The surface we are looking at belongs to an MLP-like protein from Quillaja saponaria. It combined a loop carrying a cysteine, a valine and a proline with neighbouring helical stretches that offered a tyrosine, an isoleucine and acidic side chains. A helical minibinder of 74 residues covered it.

The target sequence: MSQIGKSEIQTEIKASAEKFYEILCKPNLLPKTAPNVVKDIQLVSGEWNTKGSVNQWKTYVSGKLETTNVAMEDIDVMNKSITYKPVHGECLIYYNTIKGVMQIKPKCTNQGNLAKWTLEYETKNDCVPPPNQYLEMLDNITKGVDAYLLNA

The starting binder: MDAKEALRKMRALVEKNKDLFTKEELEELEKDLNKFEYLYKKYKETGDKKAQKAMELLQLEIFKKVHEAQKRNQ

This is the structural model for those sequences.
Amino acid sequence: MSQIGKSEIQTEIKASAEKFYEILCKPNLLPKTAPNVVKDIQLVSGEWNTKGSVNQWKTYVSGKLETTNVAMEDIDVMNKSITYKPVHGECLIYYNTIKGVMQIKPKCTNQGNLAKWTLEYETKNDCVPPPNQYLEMLDNITKGVDAYLLNA
Amino acid sequence: MDAKEALRKMRALVEKNKDLFTKEELEELEKDLNKFEYLYKKYKETGDKKAQKAMELLQLEIFKKVHEAQKRNQ
Repeated sequence: MSQIGKSEIQTEIKASAEKFYEILCKPNLLPKTAPNVVKDIQLVSGEWNTKGSVNQWKTYVSGKLETTNVAMEDIDVMNKSITYKPVHGECLIYYNTIKGVMQIKPKCTNQGNLAKWTLEYETKNDCVPPPNQYLEMLDNITKGVDAYLLNA
Repeated sequence: MDAKEALRKMRALVEKNKDLFTKEELEELEKDLNKFEYLYKKYKETGDKKAQKAMELLQLEIFKKVHEAQKRNQ
């Protein structure tokens, strides 16, 4: 029996929201800005930073290198959000569908920003847990990019 | 409670598909299921997030083994 679910994490970023968002829109920058998580990104179809493009991500997920073809389903500059949809990869062994939404939001105190990752998914079976290992991988990208920007 | 139900469902999944596995593979799956149960008890006692993460990774690995066995028998 498949299960539909949603998992979220919010992480404070200390770097500029604008600079952080620009990097996330350009996945080809991730191997340099988050090297401990993202080994390589290659364009498969379309153009970088473009809705509907597909790029291949090689990322460490719980210590194992996974290759995932990711469609850039949406890029919403006004709301500082990006929607990533895997179209091929190991995650699709476990999930019929899975997509990640990243959004940068100001903190309620107006002292800094939060990067919010939301994974929306349907499991293949009710034995499959929520995609917390993928959410952790995405959160590690957030931390890596933030650290990169603060040390640049 | 959720992890107890997950263990029950994983045991049922393996039992339903047991004919797809070698004896060695079934022994490895049973070892994985027993490790999950051990981690569940440890998590209940301590709240250790590492135990929770390890349980979820075992769920994925068990499902993957079943999925792969089903694919090779198509």

Every structure and every effect on binding here was a computational prediction, and none was measured.

At the start, the binder's first helix met the target loop, with K9 pairing with D126 and M10 and L13 resting against C127. Its third helix ran across the rest of the site, from K53 to H67. Each candidate was built from, and compared with, the best design up to that point, which I will call the parent.

## Candidate 1: Q59D

Compared with the parent, the binder carrying Q59D showed a large loss of predicted affinity. In the third helix, Q59 had hydrogen-bonded to the backbone of the target's C127 and leaned on P129. With aspartate, the complex could not be modelled reliably. Aspartate is shorter, charged and lacks glutamine's hydrogen-bond donor, so it was probably a poor partner for that backbone. The parent stayed.

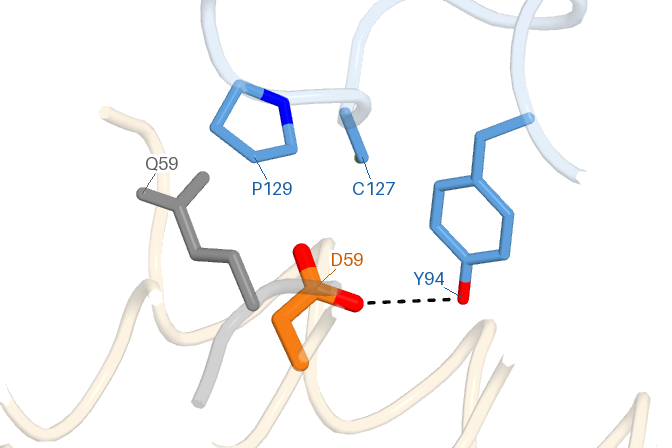
Q59D near the target's Y94, C127 and P129, with the old side chain in gray, the new one in orange and target residues in blue. The close-ups each come from a single predicted structure, whose polar contacts are dashed; the discussion ignores those that don't recur across predictions.

## Candidate 2: L60F

The L60F mutant was expected to bind about as well as the parent. The leucine, one step along the helix, had sat against the target's Y94 and P129. Phenylalanine kept both and reached Y95 and Q133, while the binder's E56 stopped packing against N132. There seemed to be room for a ring, but no net reward, and leucine remained.

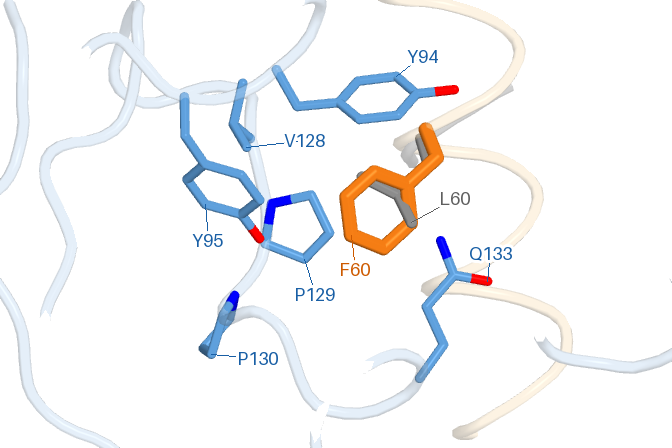
L60F among the target's Y94, Y95, P129 and Q133.

## Candidate 3: L13M

Next came L13M, and predicted affinity improved. This first-helix position touched the target's C127 both before and after, so the contacts alone did not explain the gain. Perhaps the flexible, unbranched methionine settled more comfortably against the cysteine. This candidate became the parent.

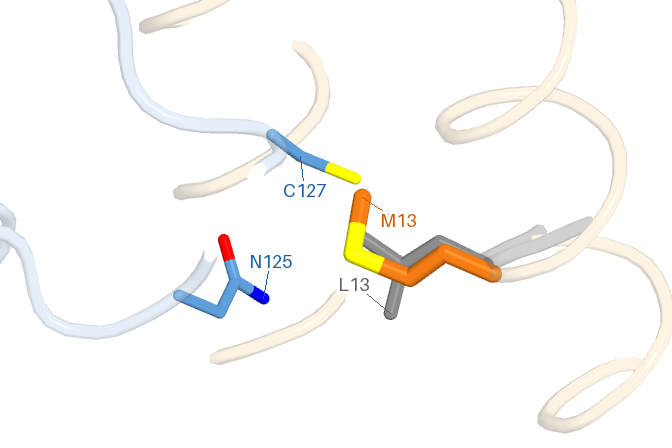
L13M beside the target's N125 and C127.

## Candidate 4: F63E

F63E made the binder far weaker in the prediction. The third-helix phenylalanine had bridged the target's helical I93 and Y94 and its loop residues K124, N125 and V128. The glutamate version found no dependable placement. Most likely it suffered from both losing the ring and bringing a charge against largely nonpolar neighbours. It was dropped.

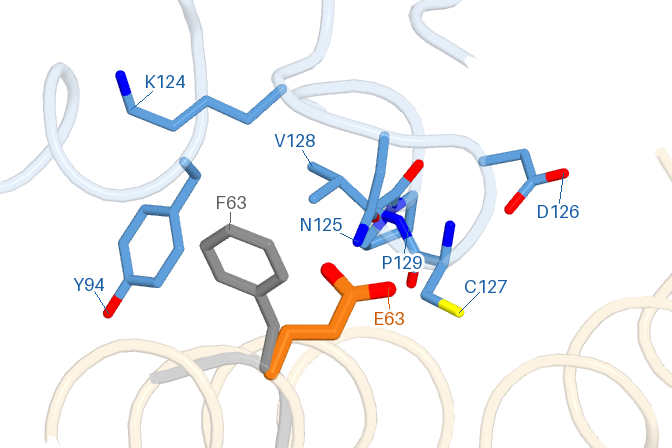
F63E, laid onto the earlier design's pose, near the target's Y94, K124, N125 and V128.

## Candidate 5: A6M

With A6M, predicted recognition of the target continued essentially unaltered. The first-helix alanine had made no lasting contact, whereas methionine reached the target's C127. So an added contact did not guarantee a gain, perhaps because the binder's M10 and M13 already covered that cysteine. The parent was unchanged.

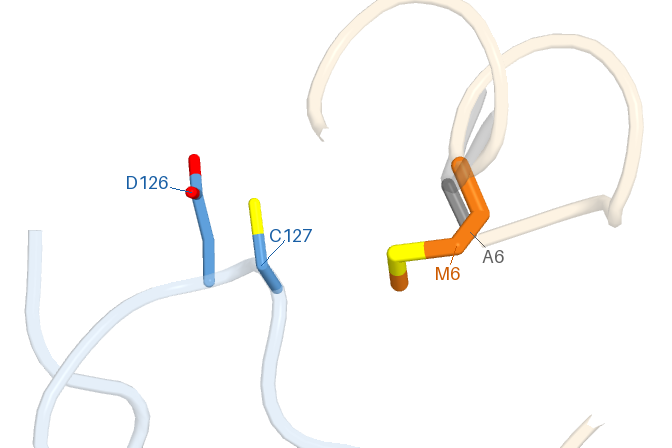
A6M next to the target's D126 and C127.

## Candidate 6: A6M, Y40S, A54G

Relative to the parent, the binder carrying A6M, Y40S and A54G showed a gain in computed affinity. M6 again reached the target's C127. Position 40, in the second helix, and position 54, in the third, made no lasting target contact before or after.

Since A6M alone had been neutral, the gain apparently needed at least one of the other mutations, possibly through a change in how the helices sat together. The contacts could not tell us which or why. All three were carried forward in the new parent.

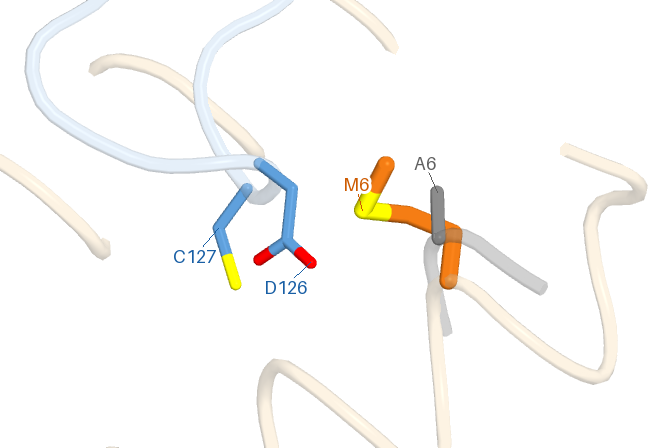
A6M, one of this candidate's mutations, with the target's D126 and C127.

## Candidate 7: M1K

The M1K mutant was predicted to bind much as the parent did. At the binder's N-terminal tip, M1 had lain against the target's D126. You might imagine lysine pairing with that aspartate, but it formed no persistent contact. The methionine's contribution therefore looked small, though it stayed in place.

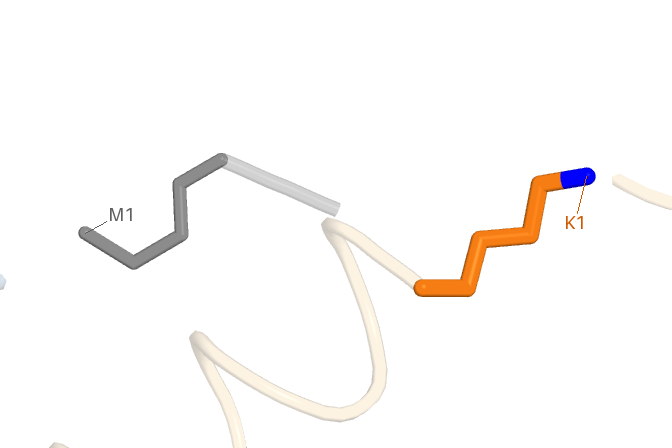
M1K, with the old binder laid onto the new pose and no target residue close enough to draw.

## Candidate 8: M1I, L60G, F63Y

Here the mutations were M1I, L60G and F63Y, and predicted affinity worsened sharply. No trustworthy arrangement of the complex emerged. In the parent, M1 touched the target's D126, L60 covered Y94, P129 and Q133, and F63 lay alongside it. Glycine removes a side chain and tends to loosen a helix, while tyrosine adds a polar hydroxyl. Either might have hurt, but the effects could not be separated, and none of the mutations was kept.

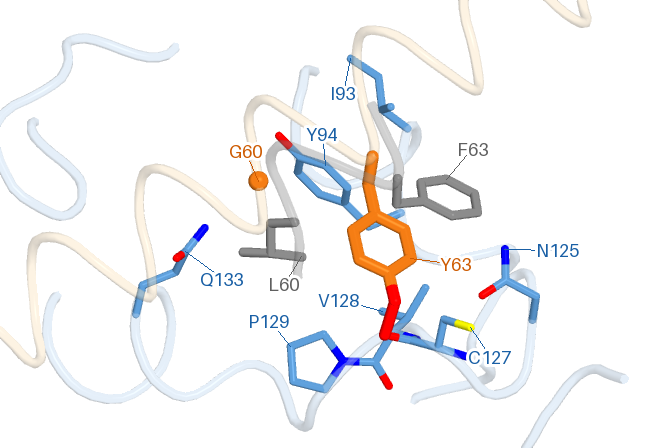
F63Y and L60G facing the target's I93, Y94, V128 and P129.

## Candidate 9: M1I, E56R, F63Y

Together, M1I, E56R and F63Y left the binder much less potent at binding in the model. I1 lost the target's D126, while Y63 kept all the phenylalanine's partners. In the third helix, E56 had rested on the target's P129 and N132 and hydrogen-bonded to N132; arginine retained only the packing against N132.

That made the charge reversal a reasonable suspect, although unchanged partners did not prove the tyrosine harmless. The parent stood.

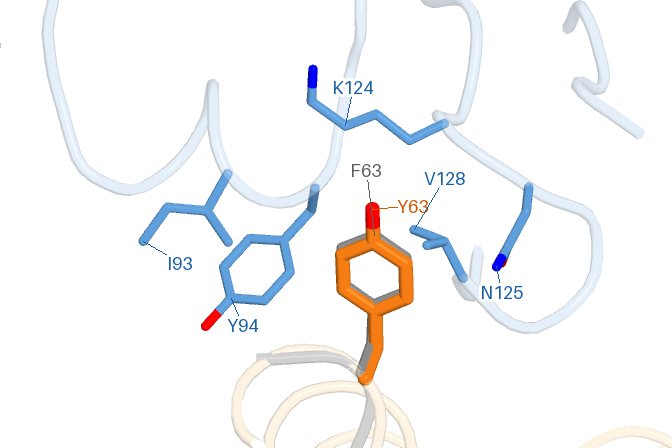
F63Y surrounded by the target's I93, Y94, K124, N125 and V128.

## Candidate 10: L60Y

When L60Y was made, modelled recognition stayed about the same. Tyrosine kept the target's Y94 and P129, added packing and a hydrogen bond with Y95, and gave up Q133, which the binder's K53 now touched. As with phenylalanine, a ring fitted without paying off. A new hydrogen bond must replace bonds to water, which may be why it brought no gain. Leucine was retained.

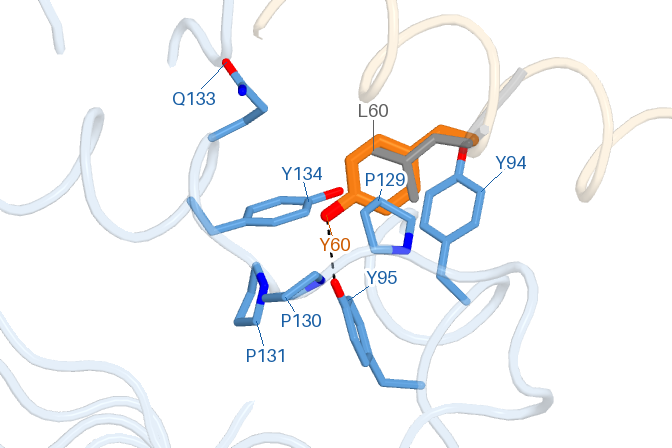
L60Y with the target's Y94, Y95, P129 and Q133.

## Candidate 11: M6F, E56V, K64I

Against the parent, the binder with M6F, E56V and K64I showed a steep fall in predicted affinity. Its position on the target was too uncertain to read new contacts. Valine could not reproduce E56's hydrogen bond to the target's N132. Isoleucine could not replace K64's salt bridge to E90, even if it might suit the neighbouring I93. Phenylalanine also put a rigid ring where M6 had met C127. Any of these could have contributed, and the set was discarded.

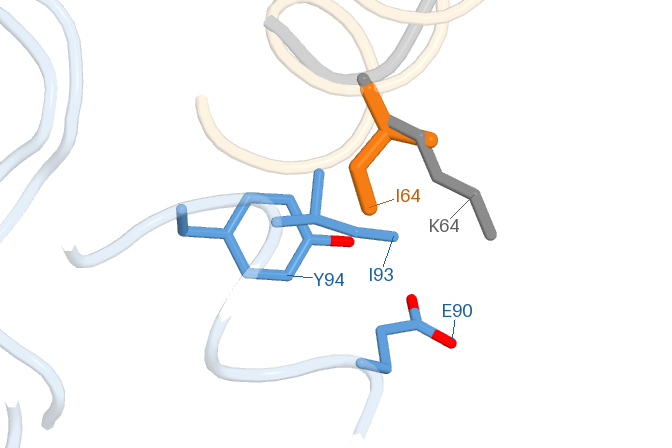
K64I, laid onto the earlier design's pose, near the target's E90, I93 and Y94.

## Candidate 12: F63S

The F63S mutant was expected to bind less avidly than the parent. Serine only grazed the target's Y94, N125, C127 and V128, and lost I93 and K124. This single mutation suggested that the ring's nonpolar bulk mattered in itself. The loss was milder than glutamate had caused in an earlier parent, consistent with an extra penalty for charge. F63 stayed.

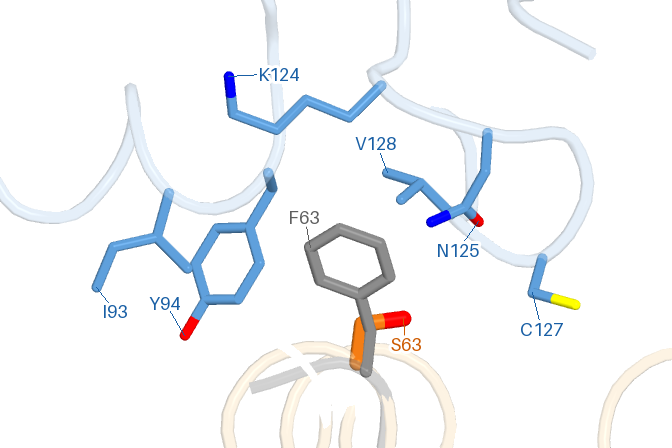
F63S near the target's Y94, N125, C127 and V128.

## Candidate 13: E56F, L60V, F63L

This candidate combined E56F, L60V and F63L, and computed affinity dropped a long way. F56 lay against the target's P129, N132 and Q133, but without the hydrogen bond. V60 held only Y94. L63 touched Y94, C127 and V128, having let go of I93, K124 and N125. The binder's K53 also lost its salt bridge to E136.

All the new side chains were hydrophobic, so hydrophobicity alone was apparently not enough; shape and polar pairing probably counted too. We kept the parent.

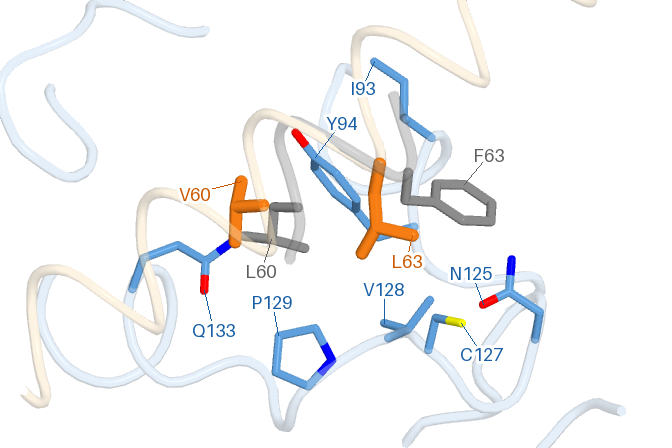
F63L and L60V opposite the target's I93, Y94, V128 and P129.

## Candidate 14: M1I, M6D, L60G

M1I, M6D and L60G rendered the binder far less potent at binding, as predicted, with no convincing docked structure. Aspartate replaced the methionine against the target's C127, bringing a negative charge near D126. Glycine again removed the side chain covering Y94, P129 and Q133. Both candidates with L60G fared badly, but both also carried M1I and another mutation, so glycine's role remained an inference. Nothing was carried forward.

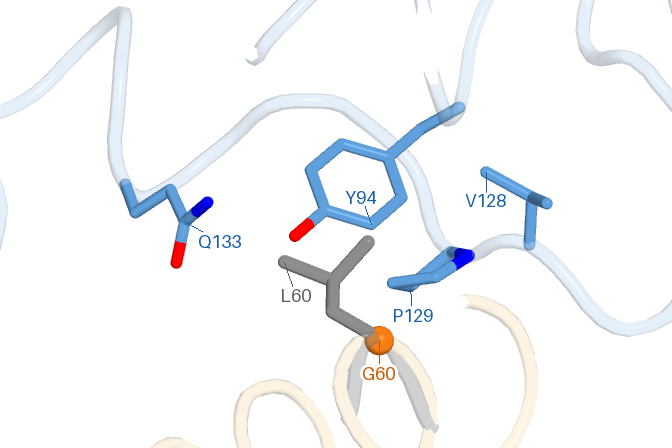
L60G, laid onto the earlier design's pose, with the target's Y94, V128, P129 and Q133.

## Candidate 15: M10Q, K53R, Q59M

Once M10Q, K53R and Q59M were introduced, predicted recognition deteriorated. R53 preserved the salt bridge to the target's E136. The other two positions traded roles: Q10 swapped packing against C127 for a hydrogen bond to its backbone, while M59 lost that kind of bond and kept only P129. The target loop seemed to prefer the original arrangement, although no mutation was isolated. The parent remained.

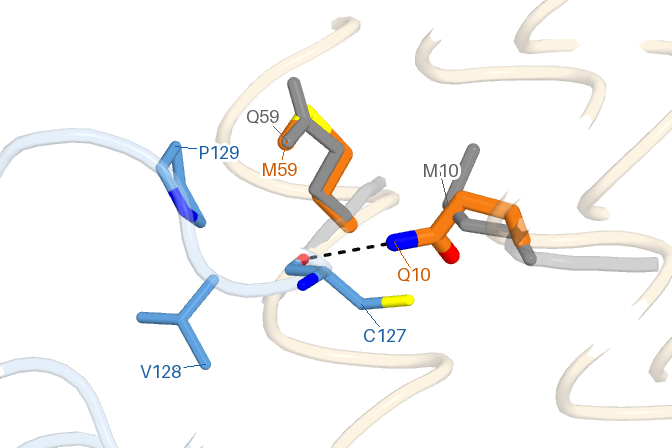
Q59M and M10Q around the target's C127, V128 and P129.

## Candidate 16: M1Y, M6W, E56G

In comparison with the parent, the binder bearing M1Y, M6W and E56G showed a large loss of modelled affinity. W6 touched the target's C127 and hydrogen-bonded to its backbone, but Y1 and G56 merely brushed P129, leaving their former partners D126 and N132. Elsewhere in the binder, Q59 lost its hydrogen bond to C127 and K9 stopped packing against D126. The bulky tryptophan may have disturbed the fit around the loop, or the loss of E56 may have loosened it. This set was also left behind.

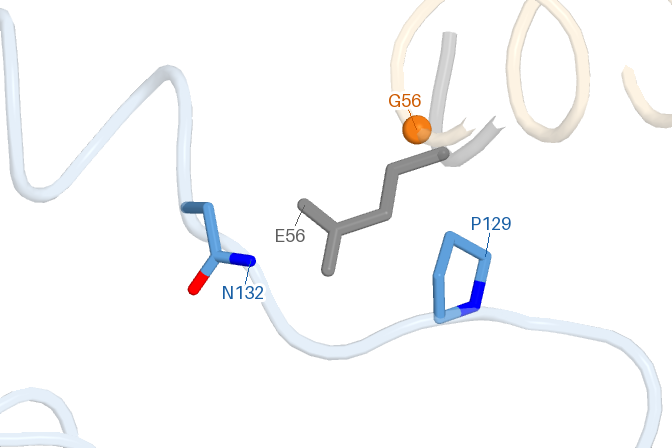
E56G near the target's P129 and N132.

## Candidate 17: M10A, E56R, L60F

The mutant with M10A, E56R and L60F was predicted to bind far less avidly than the parent. A10 no longer reached the target's C127, and R56 only skimmed P129 and N132. F60 contacted Y94, Y95, P129 and Q133, as it had before.

The changes spread through the binder: M6 left C127 as K9 moved against it, F63 lost N125, and E61 formed an internal salt bridge with K64. Because L60F alone had been neutral in an earlier parent, M10A and E56R were the likelier causes. The parent was kept.

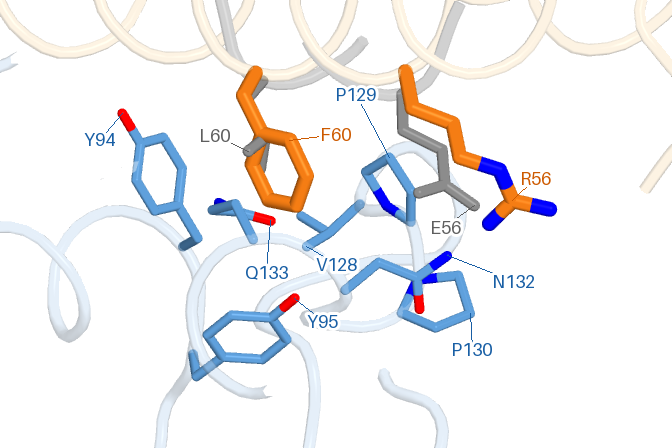
L60F and E56R with the target's Y94, Y95, P129, N132 and Q133.

## What this target wanted

The best design overall was candidate 6, which carried A6M, L13M, Y40S and A54G. It was predicted to bind better than the starting design, with a confidently modelled interface.

Its sequence: MDAKEMLRKMRAMVEKNKDLFTKEELEELEKDLNKFEYLSKKYKETGDKKAQKGMELLQLEIFKKVHEAQKRNQ

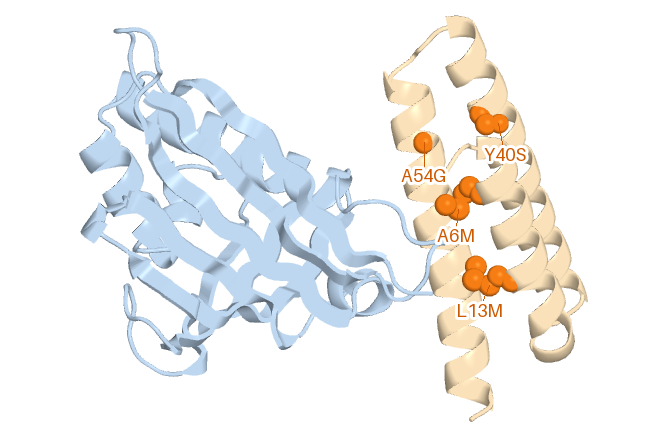
The whole final complex, with the target in pale blue, the binder in pale orange and the side chains that differ from the start as orange spheres.

So what did the predictions favor? At the centre, they favored phenylalanine at binder position 63, spanning the target's I93, Y94 and loop, and glutamine at 59, bonding to the C127 backbone. Position 60 accepted leucine, phenylalanine or tyrosine over Y94 and P129. Around C127, the best design used methionines at 6, 10 and 13, of which only M13 showed a gain on its own. The benefit that came with S40 and G54 remained unexplained.

Around that centre, they favored keeping the binder's polar pairings: K9 with D126, K53 with E136, E56 with N132, and K64 with E90. This support was less direct, since K9 was never mutated and the others changed only in combinations. Still, every candidate that replaced E56 fared far worse.

The clearest things to avoid were aspartate at 59 and glutamate or serine at 63, with a more tentative warning against shrinking 10 or 60. Extra contacts alone did not earn a better prediction. The favored binder kept a close nonpolar fit around the target's Y94 and C127 loop, with its existing hydrogen bonds and salt bridges intact.